A histidine on one helix of Cas2 from Methylothermaceae, a CRISPR-associated endoribonuclease, sat among aliphatic and acidic side chains at the site addressed by this 122-residue nanobody. Beside the helix lay an acidic loop and a β-strand. All structures and binding effects here were computed, and none was measured in the laboratory.

Target: MSLHQKRPHLVCYDIADPGRLGRVHRYLKKTGLALQYSVFLLHVNARQLEKIHAALERVIDPVEDDIRIYPLPLQPQWESFGQPMWPETFVPQTLPLPPESGMVE

Starting nanobody: QVQLVESGGGLVQAGGSLRLSCAASGLIFSIYSFGWFRQAPGKEREFVAAISGSGSTRYADSVKGRFTISRDNSKNTQYLQMNSLKPEDTAVYYCAAGFLGIRPDAGGYDYWGQGTQVTVSS

Backbone model:
Amino acid sequence: MSLHQKRPHLVCYDIADPGRLGRVHRYLKKTGLALQYSVFLLHVNARQLEKIHAALERVIDPVEDDIRIYPLPLQPQWESFGQPMWPETFVPQTLPLPPESGMVE
Amino acid sequence: QVQLVESGGGLVQAGGSLRLSCAASGLIFSIYSFGWFRQAPGKEREFVAAISGSGSTRYADSVKGRFTISRDNSKNTQYLQMNSLKPEDTAVYYCAAGFLGIRPDAGGYDYWGQGTQVTVSS
Repeated sequence: MSLHQKRPHLVCYDIADPGRLGRVHRYLKKTGLALQYSVFLLHVNARQLEKIHAALERVIDPVEDDIRIYPLPLQPQWESFGQPMWPETFVPQTLPLPPESGMVE
Repeated sequence: QVQLVESGGGLVQAGGSLRLSCAASGLIFSIYSFGWFRQAPGKEREFVAAISGSGSTRYADSVKGRFTISRDNSKNTQYLQMNSLKPEDTAVYYCAAGFLGIRPDAGGYDYWGQGTQVTVSS
């Protein structure tokens, strides 16, 4: 598989300092889709992830802060309930559209 | 599918040296932080050392000056060089990986190896 292939990644963080928290949040808003306050969906390849890692590393306190990243399948299953928070055309082409009816759990 | 595989454990005399290796697959090695933890029988797992993607390091006080953590991104492997070994260093040593941070607690790491035994005889 090519190192240039983009795939979805889930990024979650817990930042102890409010100033660093704001900087991490503002940076991630430029690079991906906010799913919740401290949860982002990124659609990136390996080189883009390396750049994101370098940027976040310059901001965090490695002793107090925690940032996690989880690669997802190319076609992850996901579901939303209620009114969609974003247009369907905003979702990356490699992510499946949300189902019309929800699955529990 | 992230896998961490430790090697290099064994029996060594007090005062001796040993180098542990942890080969990682299923992740982009250059951006992950790696750590070593150890657990002696009847004791809680304890932090030994960690190294960030940029090469920043952290050591438990009990091993400072004797142990050195390093990484070789070209081989997707991180290492723990253990010098001046003591009987109290006897434990199962675990490789760990996390995205960002070199926290001294196990909760900061998402992926774990199965461990390698280190025994230091007097």

Numbering runs sequentially along each chain, without an antibody scheme, and mutations always refer to the binder. At the start, CDR1 lay against the helix, with I31 on target L49, E50 and H53, while CDR2 reached target E57 and V63. In CDR3, F99 and L100 packed between helix and strand, and D110 paired with target R68. Each candidate was compared with the baseline, the best design up to that point.

The candidate G53V/S54R scored a large loss in predicted affinity. In CDR2, G53 had grazed target E57 and S54 had hydrogen-bonded to it. The mutant could not be placed reliably, so crowding against the helix by two larger side chains was only a possible explanation.

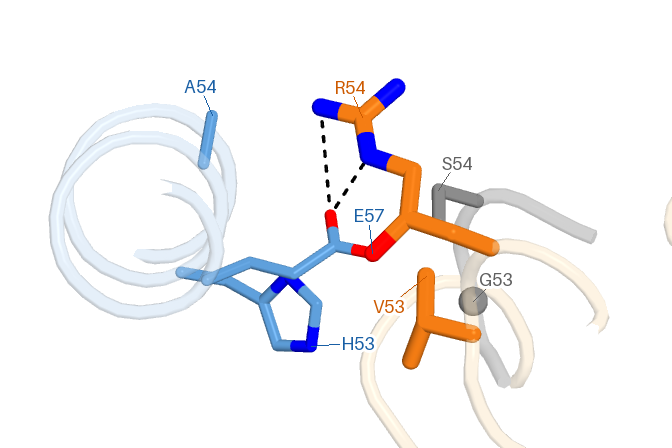
G53V/S54R near target H53, A54 and E57, with old side chains in gray, new ones in orange and target residues in blue. These views use one predicted model apiece and draw its polar contacts as dashes; the discussion ignores those that don't recur across predictions.

The computed verdict on L100D/R103S was greatly reduced binding. L100 had packed against target H53, L56, E57, I60 and I67, and R103 against V63. No dependable pose emerged, but a carboxylate would plausibly be costly in a largely hydrophobic pocket bordered by a glutamate.

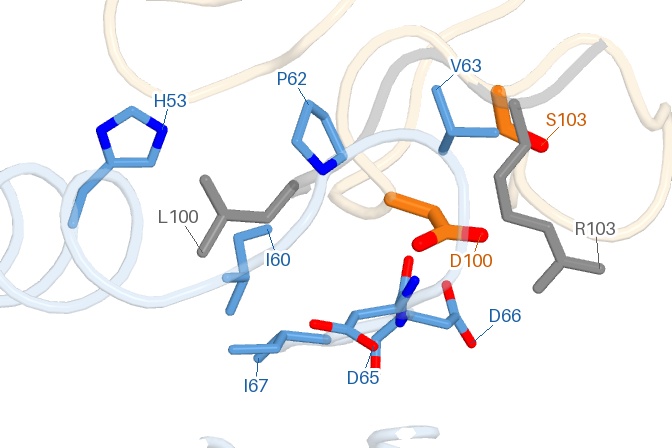
L100D/R103S laid onto the earlier design's pose, near target H53, I60, V63 and I67.

After S30P/R58M, the binder was predicted to hold the target far more loosely. S30 in CDR1 had only brushed target E50, and R58 in CDR2 had rested on V63. Proline might have distorted CDR1, and methionine removed a charge near the acidic loop, but the uncertain pose left both ideas untested.

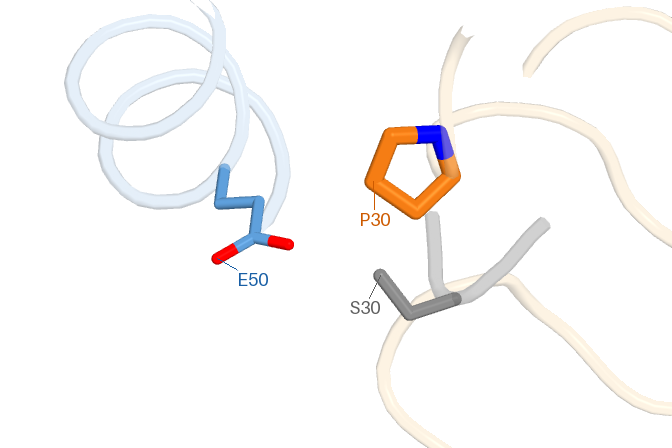
S30P beside target E50.

I28W/R58W was judged likely to be detrimental to binding. Tryptophans replaced two peripheral contacts, I28 on target A46 and R58 on V63. The model found no convincing arrangement for the complex, and either ring may have been too bulky.

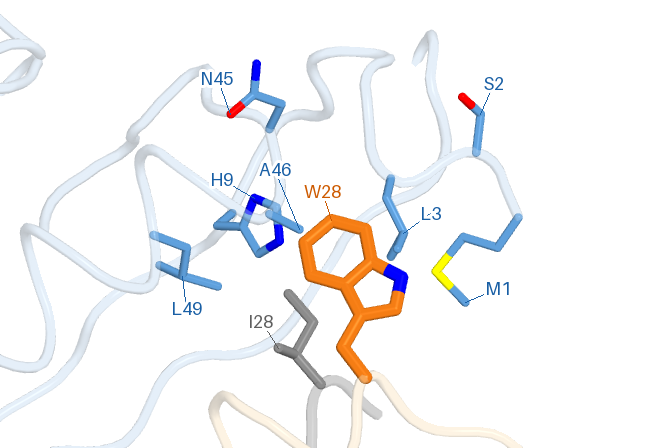
I28W near target N45, A46 and L49.

One would expect I31V/L100V, from the calculation, to bind more tightly. V31 kept the packing on target L49, E50 and H53 and the backbone hydrogen bond to H53. V100 touched only target I60 and I67, fewer residues than leucine had, while the backbone of binder G53 gained a hydrogen bond to target E57. Smaller side chains may have let the loops settle against the helix, though neither mutation could be credited alone. This became the baseline.

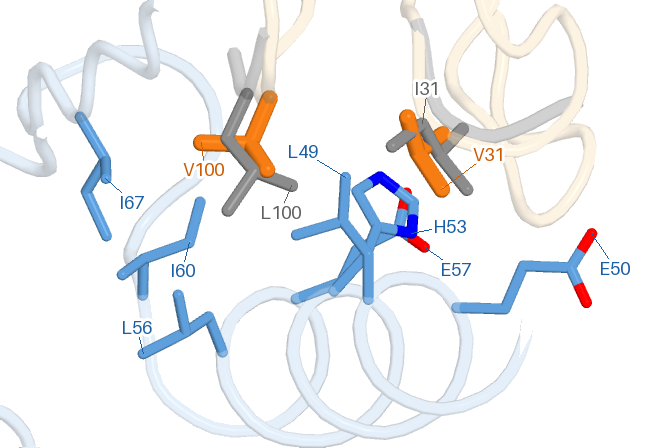
I31V/L100V among target L49, E50, H53, I60 and I67.

For I102L/G108S, the model returned improved binding. Both CDR3 positions behaved much as before: L102 kept the packing and backbone hydrogen bond with target P62, and S108 hardly met R68. The gains lay nearby, as binder F99 reached target L56 and R103 hydrogen-bonded to the backbone of target V63 and E64. That suggested a subtle reseating of CDR3, and both mutations were kept.

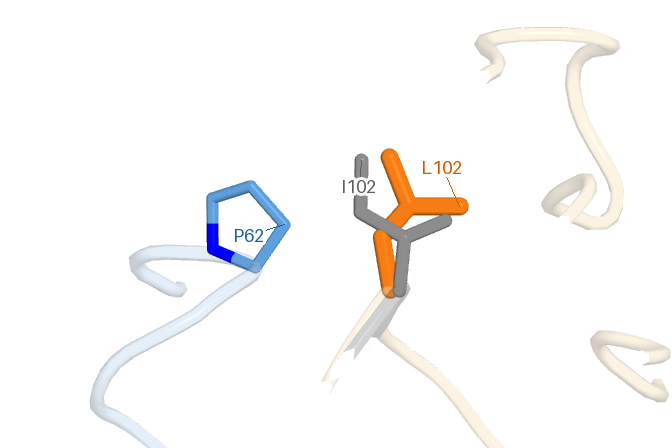
I102L against target P62.

S30T/D110P came out with a steep drop in predicted affinity. In the baseline, S30 hydrogen-bonded to target E50, while D110 made a salt bridge to R68 and a hydrogen bond to Y70. Proline could supply neither aspartate interaction and would restrict the CDR3 backbone. It was the likelier culprit, although there was no trustworthy pose and the threonine was not tested separately.

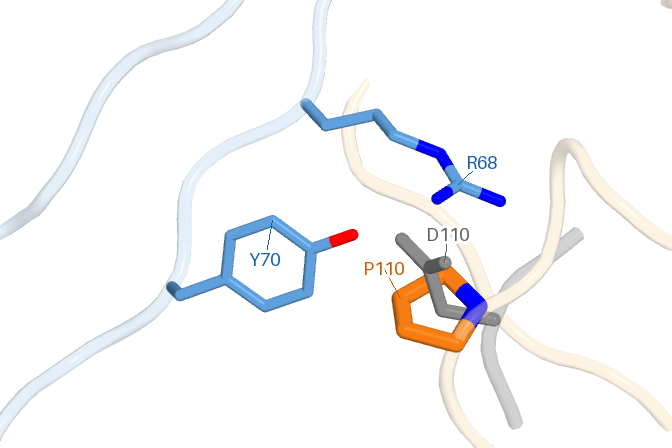
D110P beside target R68 and Y70.

The modelled verdict on V31I/V100L was essentially unchanged binding. Restoring the original residues left the contacts of position 31 intact, while L100 picked up target L56 and E57 and let go of I60. Binder S54 lost a backbone hydrogen bond to target E57. The earlier advantage of the valines thus seemed to depend on context, and they stayed in the baseline.

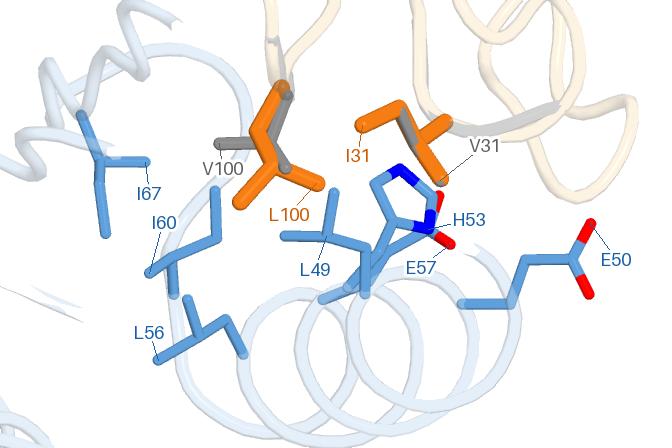
V31I/V100L among target L49, H53, L56, E57 and I60.

With G98K, the binder was predicted to grip the target more tightly. The CDR3 glycine had made no steady contact, whereas lysine formed a salt bridge with target D66 at the start of the strand. Binder F99, V100 and R103 also gained contacts, although S54 lost its backbone bond to target E57. Pairing a previously unused position with an acidic residue was the natural explanation, and K98 was carried forward.

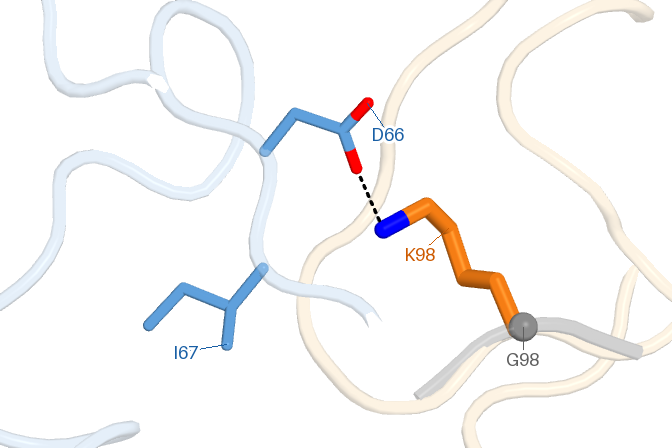
G98K near target D66 and I67.

V100L alone was computed to be strongly detrimental. Leucine again gained target L56 and lost I60, but now binder S52 lost its hydrogen bond to target E57, F99 left L56, and L102 stopped packing on P62. With K98 present and valine at 31, the longer side chain apparently displaced its neighbours, although leucine had been tolerated in the earlier setting.

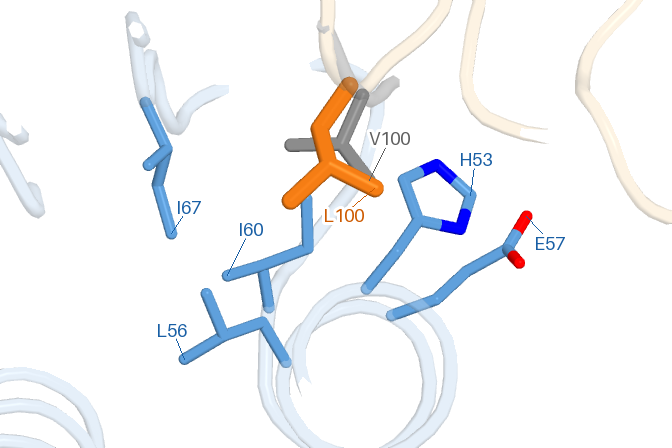
V100L among target H53, L56, E57, I60 and I67.

One would expect S108Y, on the model's evidence, to bind about as tightly as the baseline. Serine had skirted target D66 and R68. The tyrosine packed on D66, but binder R103 gave up its own packing there and touched target E64 instead. This looked like an even exchange, and S108 remained.

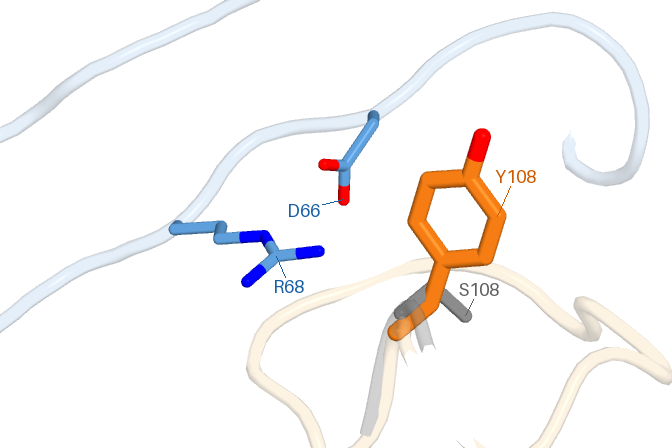
S108Y beside target D66 and R68.

The prediction for Y32T/R103G was severely impaired binding. Y32 in CDR1 had lain at the fringe of target H53 and I69, whereas R103 had hydrogen-bonded to the backbone of P62, V63 and E64 and packed on V63 and D66. Stripping that side chain probably loosened CDR3, but the pose was unresolved, and Y32 may also have supported the binder's loops.

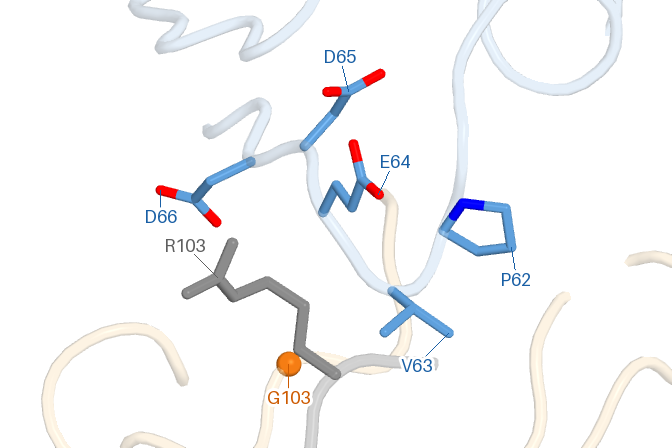
R103G along the target stretch from P62 to D66.

V100H registered a large loss in computed affinity. Histidine kept all the valine's partners and added target P62, yet binder S30 and S52 lost their hydrogen bonds to target E50 and E57, and V31 came off L49. The ring seemed to fit only by shifting the other loops on the helix.

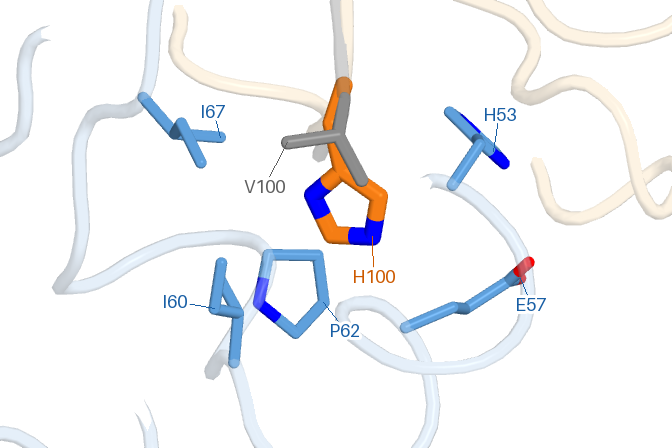
V100H among target H53, E57, I60, P62 and I67.

For V31G/V100Y, the computed verdict was sharply reduced binding. Glycine removed the side chain that had covered target L49, E50 and H53, and tyrosine put a large ring where valine had met I60 and I67. Either could have unseated the binder, which had no well-defined pose.

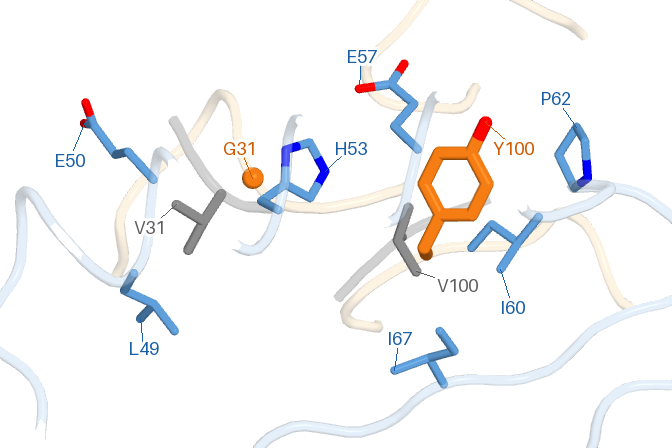
V31G/V100Y near target L49, E50, H53, I60 and I67.

After S54R/V100F, the predicted hold on the target was much looser. R54 turned the serine's hydrogen bond with target E57 into a salt bridge, but F100 left H53 and I67 and reached toward P62. Binder S30, V31 and S52 lost the same contacts as with V100H. That resemblance pointed to the ring, without clearing the arginine.

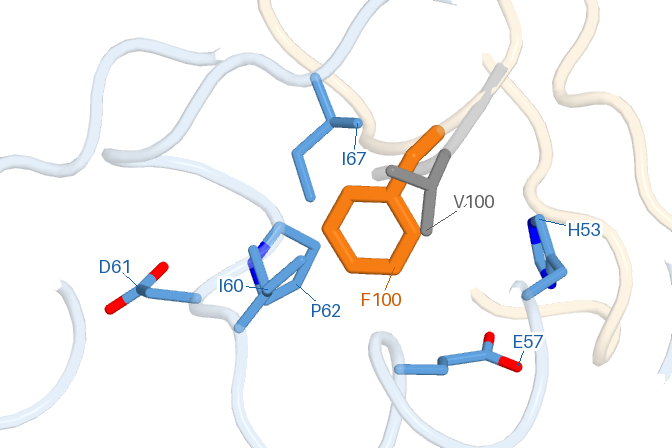
V100F among target H53, E57, I60, P62 and I67.

L102Y/S108R was modelled as highly detrimental to binding. Y102 preserved the leucine's contacts with target P62. R108 gained a salt bridge to target D66 but also sat close to the like charge of R68, and binder F99 and R103 lost backbone hydrogen bonds to target H53 and P62. Repulsion may have outweighed the new pairing, though the tyrosine could have contributed.

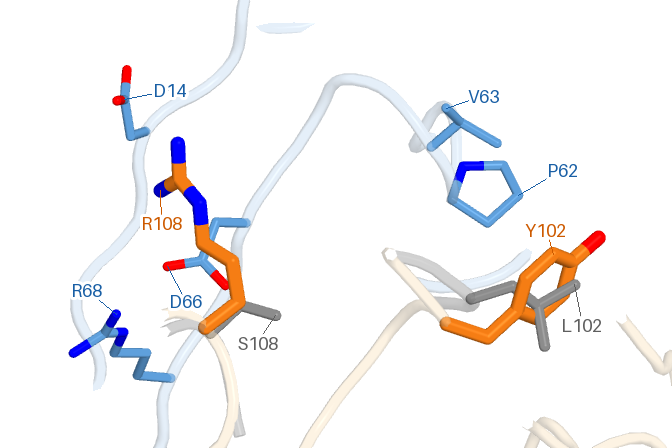
L102Y/S108R near target P62, D66 and R68.

One would expect S54Y/V100R to bind far more weakly, according to the model. The mutations replaced the serine bonded to target E57 and the valine packed on I60 and I67. No credible pose was obtained, but a long, charged side chain presumably suited that tight pocket poorly.

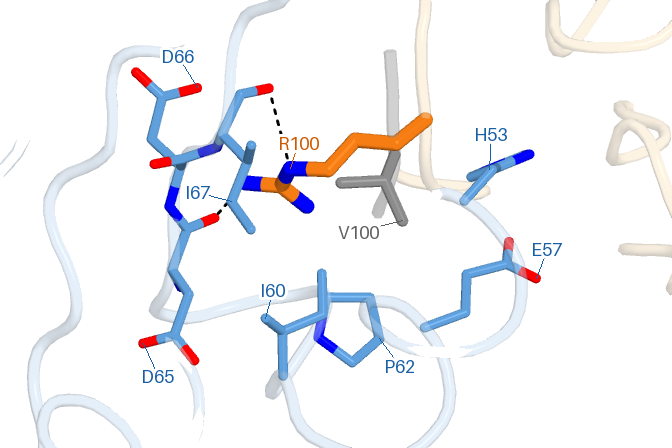
V100R near target H53, E57, I60 and I67.

The model's output for K98I/R103H was impaired binding. Isoleucine scarcely reached target D66, so the salt bridge disappeared. H103 still bonded to the backbone of target V63 and added D65, but lost the bonds to P62 and E64. Removing two positive charges beside an acidic loop was a plausible cause, consistent with the earlier gain from G98K.

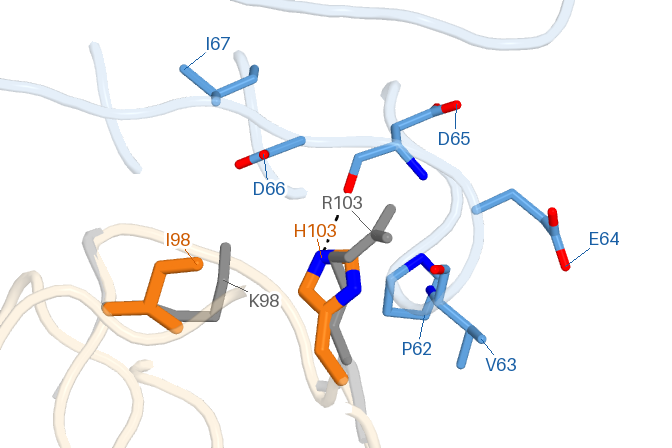
K98I/R103H along the target stretch from P62 to I67.

The best design overall carried I31V/G98K/L100V/I102L/G108S. It had a confidently modelled interface and was predicted to bind far better than the starting nanobody.

Final nanobody: QVQLVESGGGLVQAGGSLRLSCAASGLIFSVYSFGWFRQAPGKEREFVAAISGSGSTRYADSVKGRFTISRDNSKNTQYLQMNSLKPEDTAVYYCAAKFVGLRPDAGSYDYWGQGTQVTVSS

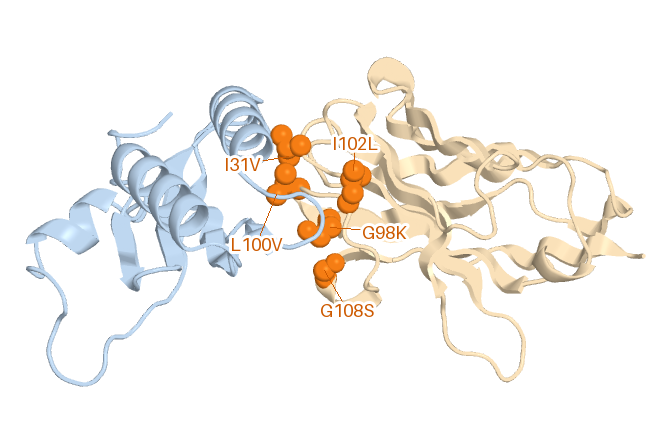
The final complex, with the target in pale blue, the binder in pale orange and side chains that differ from the start as orange spheres.

For this target, the predictions favored a compact hydrophobic core: valine or isoleucine at binder position 31 against target L49 and H53, the untested but constant F99 between helix and strand, and valine at 100 against target I60 and I67. Around it, the best design used serines at 30, 52 and 54 to bond with target E50 and E57, and L102 against target P62. Charges were best placed as K98 opposite target D66, R103 along the acidic loop, and D110 opposite target R68 and Y70. Only the lysine's benefit was isolated; support for the other two came from contacts and paired mutations. The predictions argued against rings or charges at 100, and against leucine there in the final setting. More tentatively, they disfavored bulky residues in CDR2, proline at 30 or 110, and arginine at 108 next to target R68.